User: How can an antibody grip a patch that mixes exposed aromatic rings, acidic and basic side chains, and loop backbone? The greasy parts favor burial, while the polar parts need new partners once water is displaced. My target is a protein adenylyltransferase, and my binder is an antibody Fv.

Target: MSLYDEVVRQKEAIRRLAAARGAVNIRLFGSVILGEETPESDLDILVEFKPGTSLLDHSALIHDLEDLLGRKVDVLSEKGLHWAVRDRILQEAVPL

Starting design: VH: QITLKESGPTLVKPTQTLTLTCTFSGFGKASSGDADSWIRQPPGKALEWLASIWRTGLKAYNPSLKSRLTVTKDTSKNQVVLTMTNMDPVDTATYYCARFQLGGYAYWGQGTLVTVSS VL: DIQMTQSPSSLSTSVGDRVTITCRASQDVSSNLAWYQQKPGKAPKLLIYDADTLQSGVASRFSGSGSGTDFTFTISSLQPEDVATYFCQQGWREGDTFGQGTKLEIK

Co-folded model of the target and the binder:
């Protein structure tokens, strides 16, 4: 089972964990979408955090998803994307 | 924990090329959205972004300085290198390396003062 | 290049006072606006990112608000250790642009 297939299989659990930390609009990008992932690749997830979320919520979401998926997870905030990569990441990102 | 340290010359003559190295250590594998950047601050003045490089090798440069700047990354040494050509006394500044993460520059080196004079 | 204009350029006030600093972007920067504290001879320290999100380890008396072009930074009760220069920074538009700073002093 591919990493993409595993993530899709778990999408309701992922959405629930994200919502508990104030994150919505979950999208995948990076190597998992491009089919280029390795056993060492991070899973790249793009979210929108609701107003008032904190660094603790961000860190907690990373830990929750790593526990669920058994892999390193990288969580990026849409509003915090650097201008130089923003369009590329948004264009390649796929809704979960 | 990520630690950043700038190294390179502290005195450069006009017209010479400046080469600065930023060495990263500690936990902190960059995500695909994080940038390792060079930012300078002339004495008493605002910070000025110079260049950034991503894990993928993507680069970005301050448009007003682009012809003078080159940024490269050596992943085997955990280093990011800035080269700036044709130095002038107005380029005297403290040069920082920093990592852009989560909407801001969360990690900074201590900075190195580079003085450009005859 | 986008311009980031801070106001005021300097401010002198008393311990315990509320401090308000504003930052205006010449173009929409969404919520990609950070605030930094810088003391003499030191690197900037990130206090707030994404306009309103407090960086880990930063005191709760610091806060930020705004979106688009108008942003506000607040210290709810000024402490002696808050004497510093404060900068805003945008990372949404090309050029990673910093404000020129607000120097904060205690009367």
């Amino acid at each position: 089972m591919s990493l993409y297939d595993e993530v899709v299989r778990q999408k309701e659990a992922i959405r629930r964990l994200a919502a508990a930390r104030g994150a919505v609009n979950i999208r995948l990008f990076g190597s998992v979408i491009l089919g280029e992932e390795t056993p060492e690749s991070d899973l790249d997830i793009l979210v929108e955090f609701k107003p008032g979320t904190s660094l603790l919520d961000h860190s907690a979401l990373i830990h929750d998803l790593e526990d669920l998926l058994g892999r390193k997870v990288d969580v990026l905030s849409e509003k915090g994307l650097h201008w130089a990569v923003r369009d590329r990441i948004l264009q390649e990102a796929v809704p979960l | 924990q990520i630690t950043l340290k700038e190294s390179g010359p502290t005195l450069v003559k006009p017209t010479q090329t400046l080469t600065l190295t930023c060495t990263f250590s500690g936990f902190g594998k960059a995500s695909s959205g994080d940038a390792d950047s060079w930012i300078r601050q002339p004495p008493g003045k605002a910070l000025e972004w110079l260049a950034s490089i991503w894990r993928t090798g993507l680069k970005a440069y301050n448009p007003s300085l682009k012809s003078r700047l080159t940024v490269t990354k050596d992943t085997s040494k955990n280093q990011v290198v800035l080269t700036m050509t044709n130095m002038d006394p107005v380029d005297t500044a403290t040069y920082y390396c920093a990592r852009f993460q989560l909407g801001g520059y969360a990690y900074w080196g201590q900075g190195t003062l580079v003085t450009v004079s005859s | 290049d986008i311009q980031m204009t801070q106001s005021p350029s300097s401010l002198s006030t008393s311990v315990g006072d509320r401090v308000t600093i504003t930052c205006r972007a010449s173009q929409d920067v969404s919520s990609n606006l950070a605030w930094y504290q810088q003391k003499p001879g030191k690197a900037p320290k990130l206090l707030i990112y994404d306009a309103d999100t407090l960086q880990s380890g930063v005191a709760s008396r610091f806060s930020g608000s705004g979106s688009g072009t108008d942003f506000t930074f607040t210290i709810s009760s000024l402490q002696p250790e808050d004497v510093a220069t404060y900068f805003c920074q945008q990372g949404w538009r090309e050029g990673d642009t910093f404000g020129q700073g607000t120097k904060l002093e205690i009367k």

Model: The structures, and the effect of every sequence change, are computed predictions rather than measurements. Numbering is sequential along each chain, not by an antibody scheme. Binder residues carry VH or VL, and unprefixed residues are the target's. Each mutant is built on and compared with the current lead, initially your starting design.

User: How's binding affected by VL Y49Q + VL D52Y + VL W92S?

Model: It isn't, really, in the prediction, so the lead stays. VL W92 lies against R86 and hydrogen-bonds to it through backbone, whereas serine only grazes W83. Nearby hydrogen bonds to K79, L81 and W83 also go, and neither VL Q49 nor VL Y52 engages the target. The contacts don't explain why these losses cost so little.

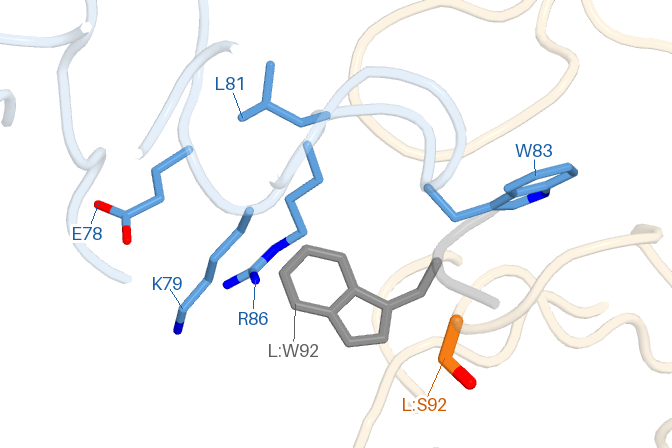
VL W92S near K79, W83 and R86, with the old side chain gray, the new one orange and target residues blue. These views use one predicted model apiece and draw its polar contacts as dashes; the discussion ignores those that don't recur across predictions.

User: How does VL G95L alter recognition of the target?

Model: Predicted recognition is about unchanged, and the edit is left out. Leucine, like glycine, only brushes W83. Elsewhere, VL Y49 gains a hydrogen bond to the T53 backbone and VH L58 meets A84, without evident benefit.

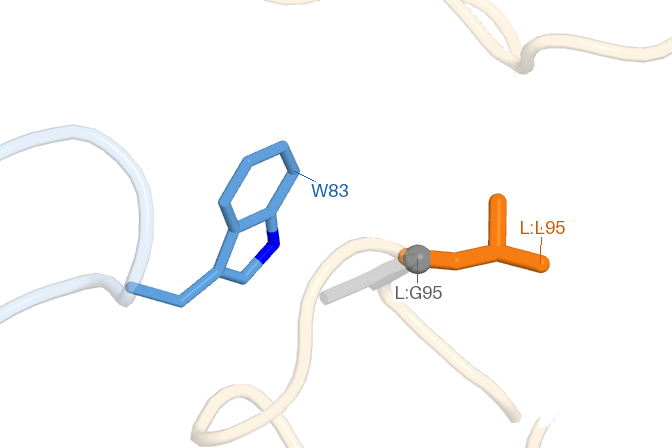
VL G95L beside target W83.

User: Is the interaction likely to be reinforced by VH L102F + VL E94F?

Model: No, it is predicted to be undermined. In the current lead, VH L102 rests against helical H58 and VL E94 against W83. The mutant cannot be placed reliably. Either new ring might crowd its neighbor, but neither edit can be singled out.

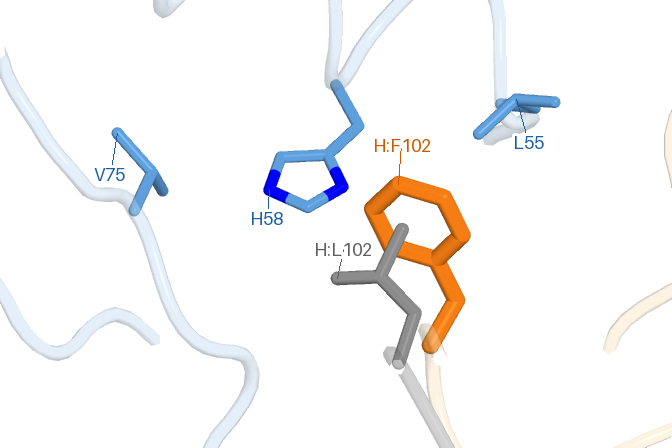
VH L102F with target L55, H58 and V75.

User: Rate VL W92R + VL R93H: helps, hurts, or neutral?

Model: It helps predicted binding and becomes the current lead. In CDR-L3, VL H93 makes a backbone hydrogen bond with W83, which the old arginine only skims. That may outweigh both a lost bond from VL N32 to L81 and the placement of positive VL R92 near positive R86, though the edits aren't separated.

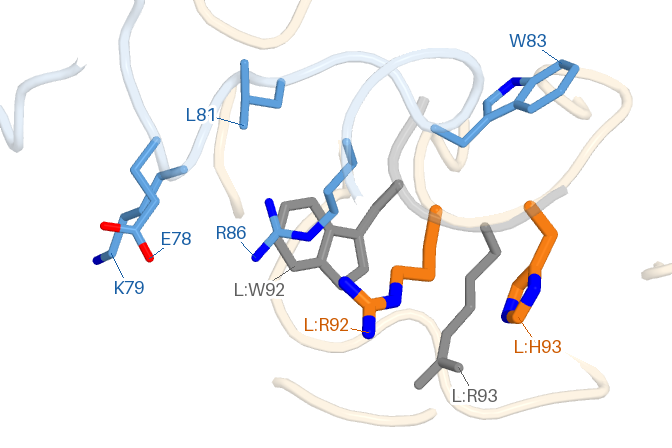
VL W92R + VL R93H near target L81, W83 and R86.

User: Verdict on VL G91N + VL H93R + VL G95P?

Model: Beneficial, as computed, and all three carry forward. VL N91 forms a backbone-to-backbone hydrogen bond with W83, while the restored VL R93 gives up that position's bond. VL N32 regains L81, and VL R92 settles against R86. VL P95 only grazes W83 but might stiffen the loop; the credit belongs to the set.

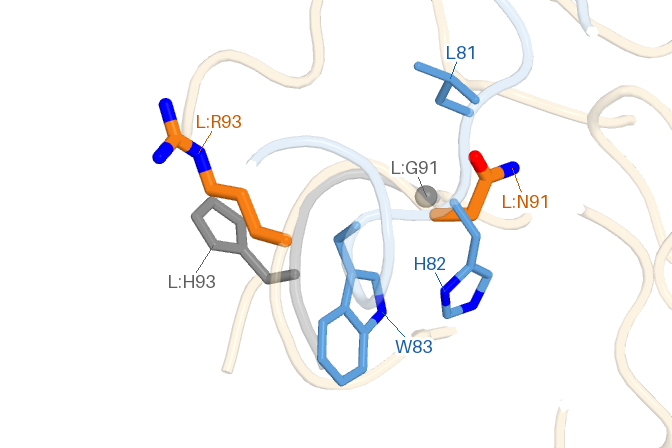
VL G91N + VL H93R beside target L81, H82 and W83.

User: I'm tempted to drop VH R55N + VH F100L + VL E94W from the panel. Would I miss a better binder?

Model: No, drop it; predicted binding declines sharply, and no dependable arrangement emerges. In the current lead, VH R55 forms a salt bridge with D42, VH F100 lies against H82, and VL E94 against W83. Removing a charge and a ring while adding bulk nearby plausibly disturbs several supports at once.

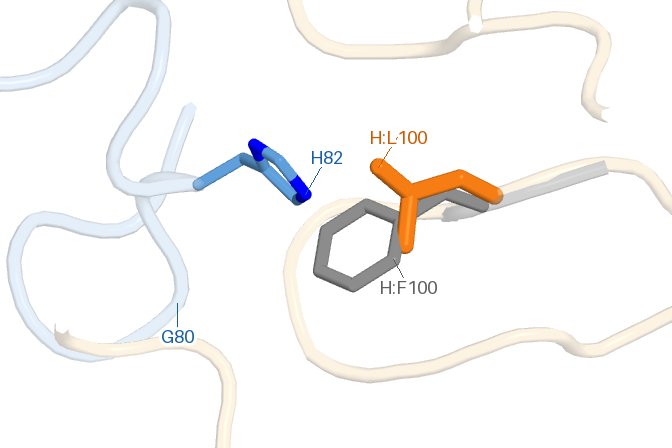
VH F100L, overlaid on the current lead's pose, with target G80 and H82.

User: How's binding affected by VH R55H + VH F100S + VL P95I?

Model: Very negatively, by prediction. Histidine, usually uncharged, loses the salt bridge to D42, and the small serine loses H82. VL I95 skims W83 much as proline does, so the VH edits are the likelier causes.

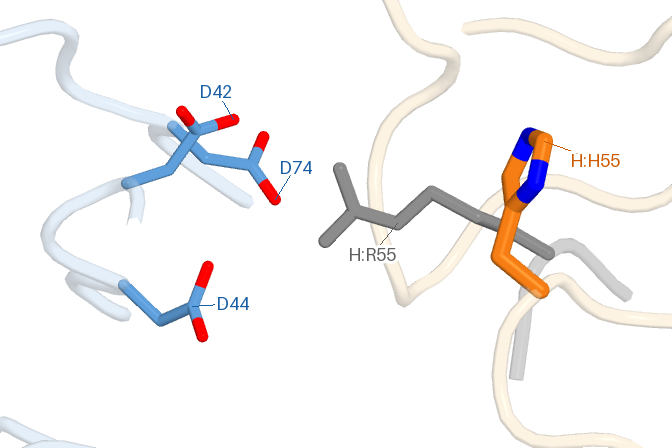
VH R55H with target D42, D44 and D74.

User: How does VH W54S + VH R55G + VL R93K alter recognition?

Model: Modelled recognition worsens. In CDR-H2, the broad ring of VH W54 covers H82, A84 and V85, while serine scarcely reaches V85. Glycine forfeits the D42 salt bridge, and VL K93 stays marginal at W83. Contacts gained elsewhere, including a hydrogen bond from VH Y105 to H82, apparently don't compensate.

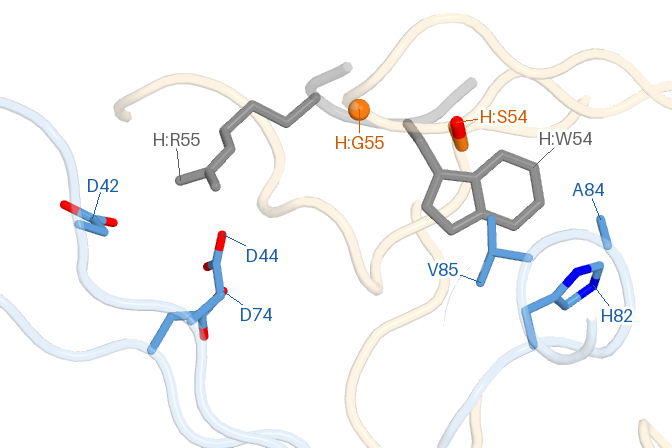
VH W54S + VH R55G with target D42, H82, A84 and V85.

User: Is the interaction likely to be reinforced by VH K29R + VL E94V?

Model: No, the prediction has it undermined. Arginine in CDR-H1 preserves lysine's salt bridge to D42, and valine sits against W83 as glutamate does. Both side chains change shape and a negative charge disappears, but the contacts leave the decline unexplained.

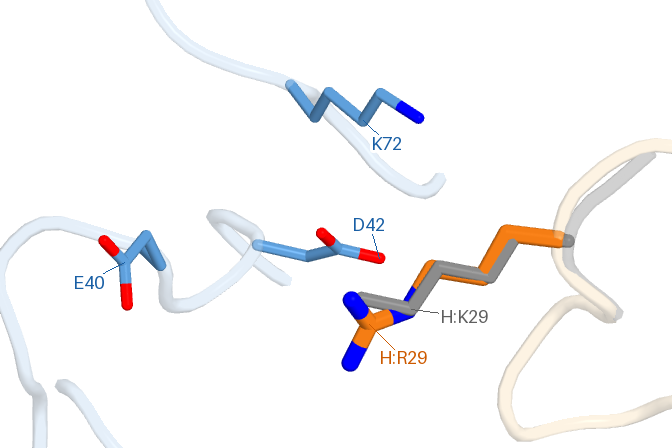
VH K29R near target E40, D42 and K72.

User: Rate VH Y105R + VL N91P: helps, hurts, or neutral?

Model: It hurts predicted binding badly. VL P91 loses the backbone hydrogen bond with W83, perhaps because proline's ring constrains the loop. VH R105 trades a glancing contact with H82 for one with L55. VH F100 also leaves H82 and VL N32 loses its bond to L81, suggesting wider disruption.

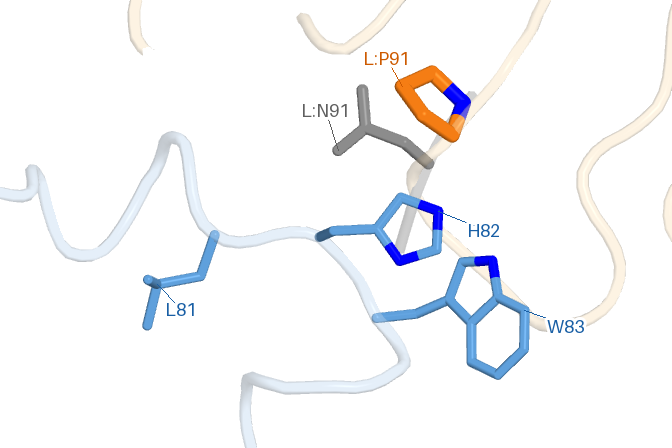
VL N91P beside target L81, H82 and W83.

User: Verdict on VH G103T?

Model: Neutral in the prediction, so it isn't kept. Threonine in CDR-H3 sits more snugly against G80 than glycine does, and VL N91 meets H82. However, VL N32 loses its bond to the K79 backbone and VL Y49 leaves L55, so gains and losses may cancel.

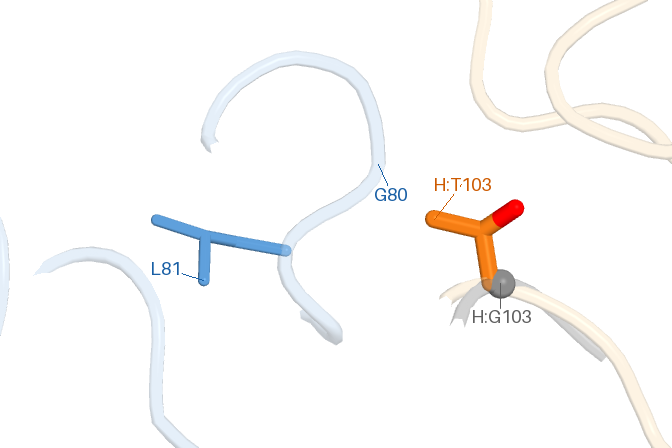
VH G103T beside target G80 and L81.

User: I'm tempted to drop VH G33N. Would I miss a better binder?

Model: Yes, keep it; it is predicted to bind better and becomes the current lead. Glycine in CDR-H1 hardly reaches L76. Asparagine nestles against L76 and L81 and hydrogen-bonds to the backbone of G80 and H82. This edit stands alone, and its short amide, both donor and acceptor, seems well matched to exposed loop backbone.

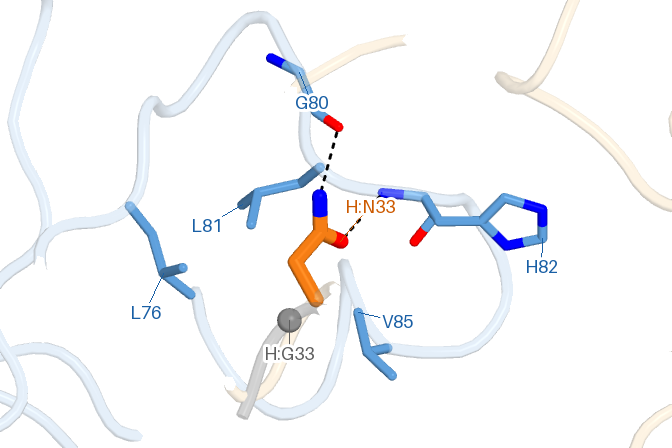
VH G33N with target L76, G80, L81 and H82.

User: How's binding affected by VH F100P + VH L102D + VH Y105H?

Model: Negatively, with a large predicted loss. VH P100 and VH H105 both lose touch with H82. VH L102 lies against L55 and H58, whereas aspartate only skims H58 and G80, and VH R55 loses a salt bridge to D44. Stripping hydrophobic surface from CDR-H3 is a plausible cause.

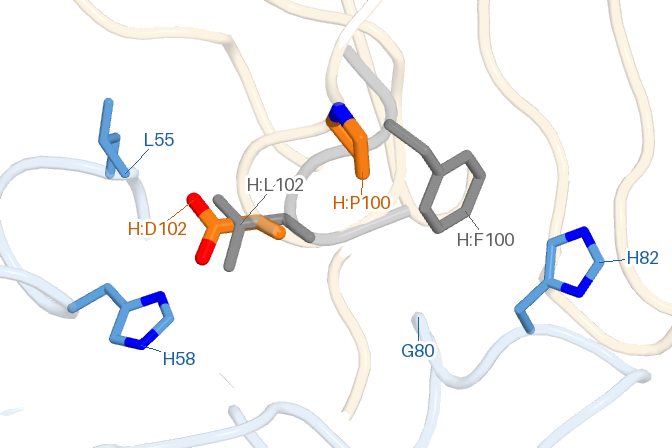
VH L102D + VH F100P with target L55, H58, G80 and H82.

User: How does VH S32F + VH N33Q + VL Y49M alter recognition?

Model: Recognition is predicted to worsen. VH F32 keeps F29 and reaches I89 but loses the backbone hydrogen bond with D74. VH Q33, one carbon longer than asparagine, keeps L76 but loses L81 and the bonds to G80 and H82. Closer contact between framework VL M49 and L55 seems a poor exchange for that polar fit.

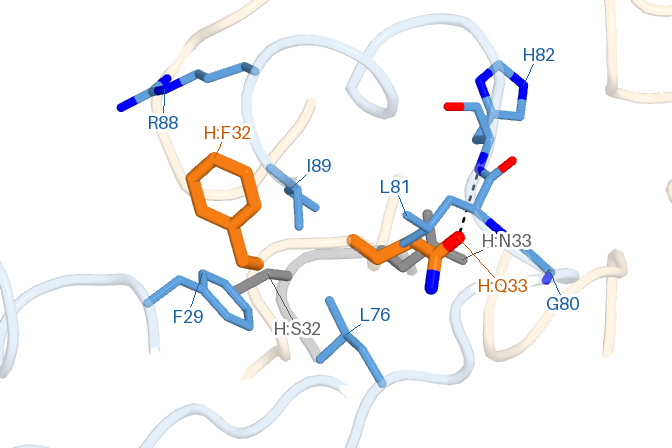
VH N33Q + VH S32F with target F29, L76, G80, H82 and I89.

User: Is the interaction likely to be reinforced by VH S32A + VH G103H + VL E94Y?

Model: Yes, reinforcement is predicted, making this the current lead. VH A32 retains serine's contact with F29 and its backbone bond with D74, which needs no hydroxyl. VH H103 brushes L55, H58 and S77 as well as G80. VL Y94 offers W83 a ring in place of a carboxylate, and VL S31 meets K79 as VL N32 loses its bond there. Added burial may help, but no edit is isolated.

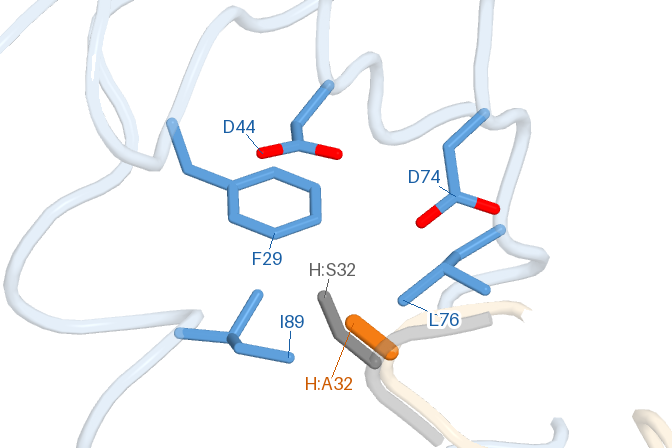
VH S32A with target F29, D44, D74 and L76.

User: Rate VH R55K + VL P95I + VL D96L: helps, hurts, or neutral?

Model: It hurts greatly in the prediction, leaving no trustworthy placement. In the current lead, VH R55 bridges D44 and D74, VL P95 grazes W83, and VL D96 hydrogen-bonds to H82 and W83. Leucine's side chain cannot hydrogen-bond, and lysine may span the acids less well than arginine's broad head.

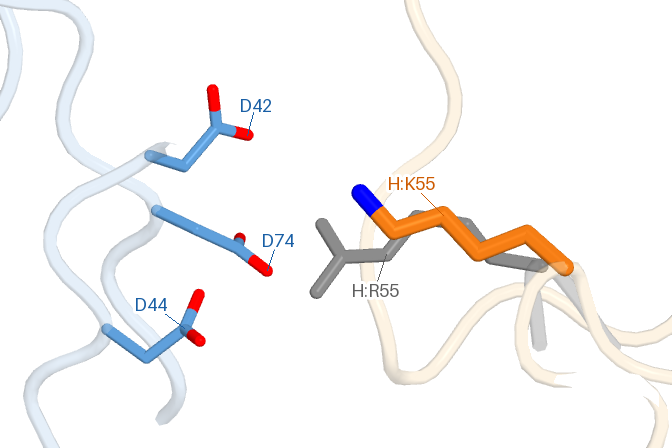
VH R55K with target D42, D44 and D74.

User: Verdict on VH A32M + VH N33M?

Model: Strongly detrimental, as modelled. VH M32 gives up F29 and D74 for a faint contact with R88. VH M33 shifts to V85 and I89, abandoning the bonds to G80 and H82. The salt bridges of VH K29 and VH R55 also vanish, suggesting that the long side chains displace this part of the binder.

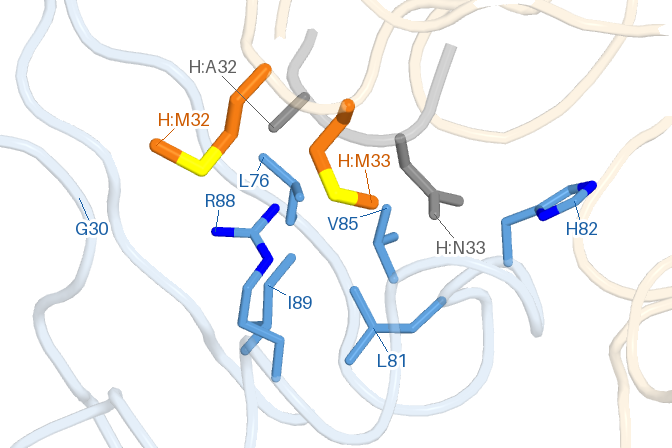
VH N33M + VH A32M with target L76, H82, V85, R88 and I89.

User: Which design ranks highest overall?

Model: The one carrying VH S32A + VH G33N + VH G103H + VL G91N + VL W92R + VL E94Y + VL G95P. Its predicted binding is far better than the start's, and its interface is modelled with confidence.

Sequence: VH: QITLKESGPTLVKPTQTLTLTCTFSGFGKASANDADSWIRQPPGKALEWLASIWRTGLKAYNPSLKSRLTVTKDTSKNQVVLTMTNMDPVDTATYYCARFQLHGYAYWGQGTLVTVSS VL: DIQMTQSPSSLSTSVGDRVTITCRASQDVSSNLAWYQQKPGKAPKLLIYDADTLQSGVASRFSGSGSGTDFTFTISSLQPEDVATYFCQQNRRYPDTFGQGTKLEIK

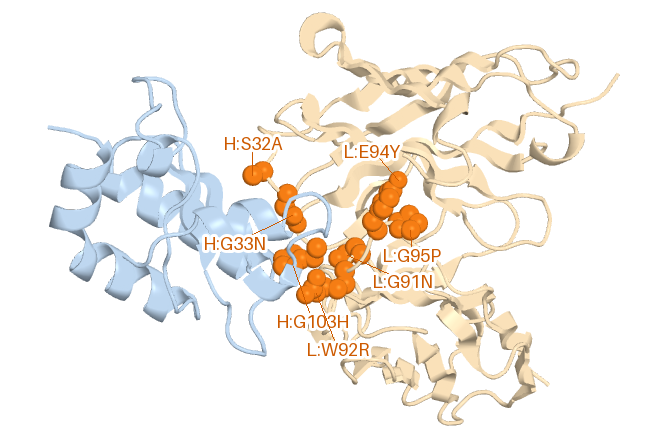
The whole final complex, with the target pale blue, the binder pale orange and side chains that differ from the start as orange spheres.

User: What does this target want from a binder?

Model: The predictions favor surrounding the loop around H82 and W83 with both rings and hydrogen bonds. VH W54 and VH F100 cover H82, VH W49 and VL Y94 flank W83, and VL D96 bonds to both. VL N91 and VL N32 engage target backbone. The clearest single preference is for a short amide, VH N33, against the G80 and H82 backbone.

Around that core, they favor positive VH K29 and VH R55 facing D42, D44 and D74, and acidic VL D50 and VL D52 near K79. A small residue suits VH position 32 beside F29, and hydrophobic VH L102 suits H58. Charge matching isn't absolute, since VL R92 is tolerated near R86.

They disfavor long side chains at VH positions 32 and 33, proline at VL position 91, and replacing VH W54, VH R55, VH F100, VH L102 or VL D96. Those warnings all come from combined edits, so each position's share remains uncertain.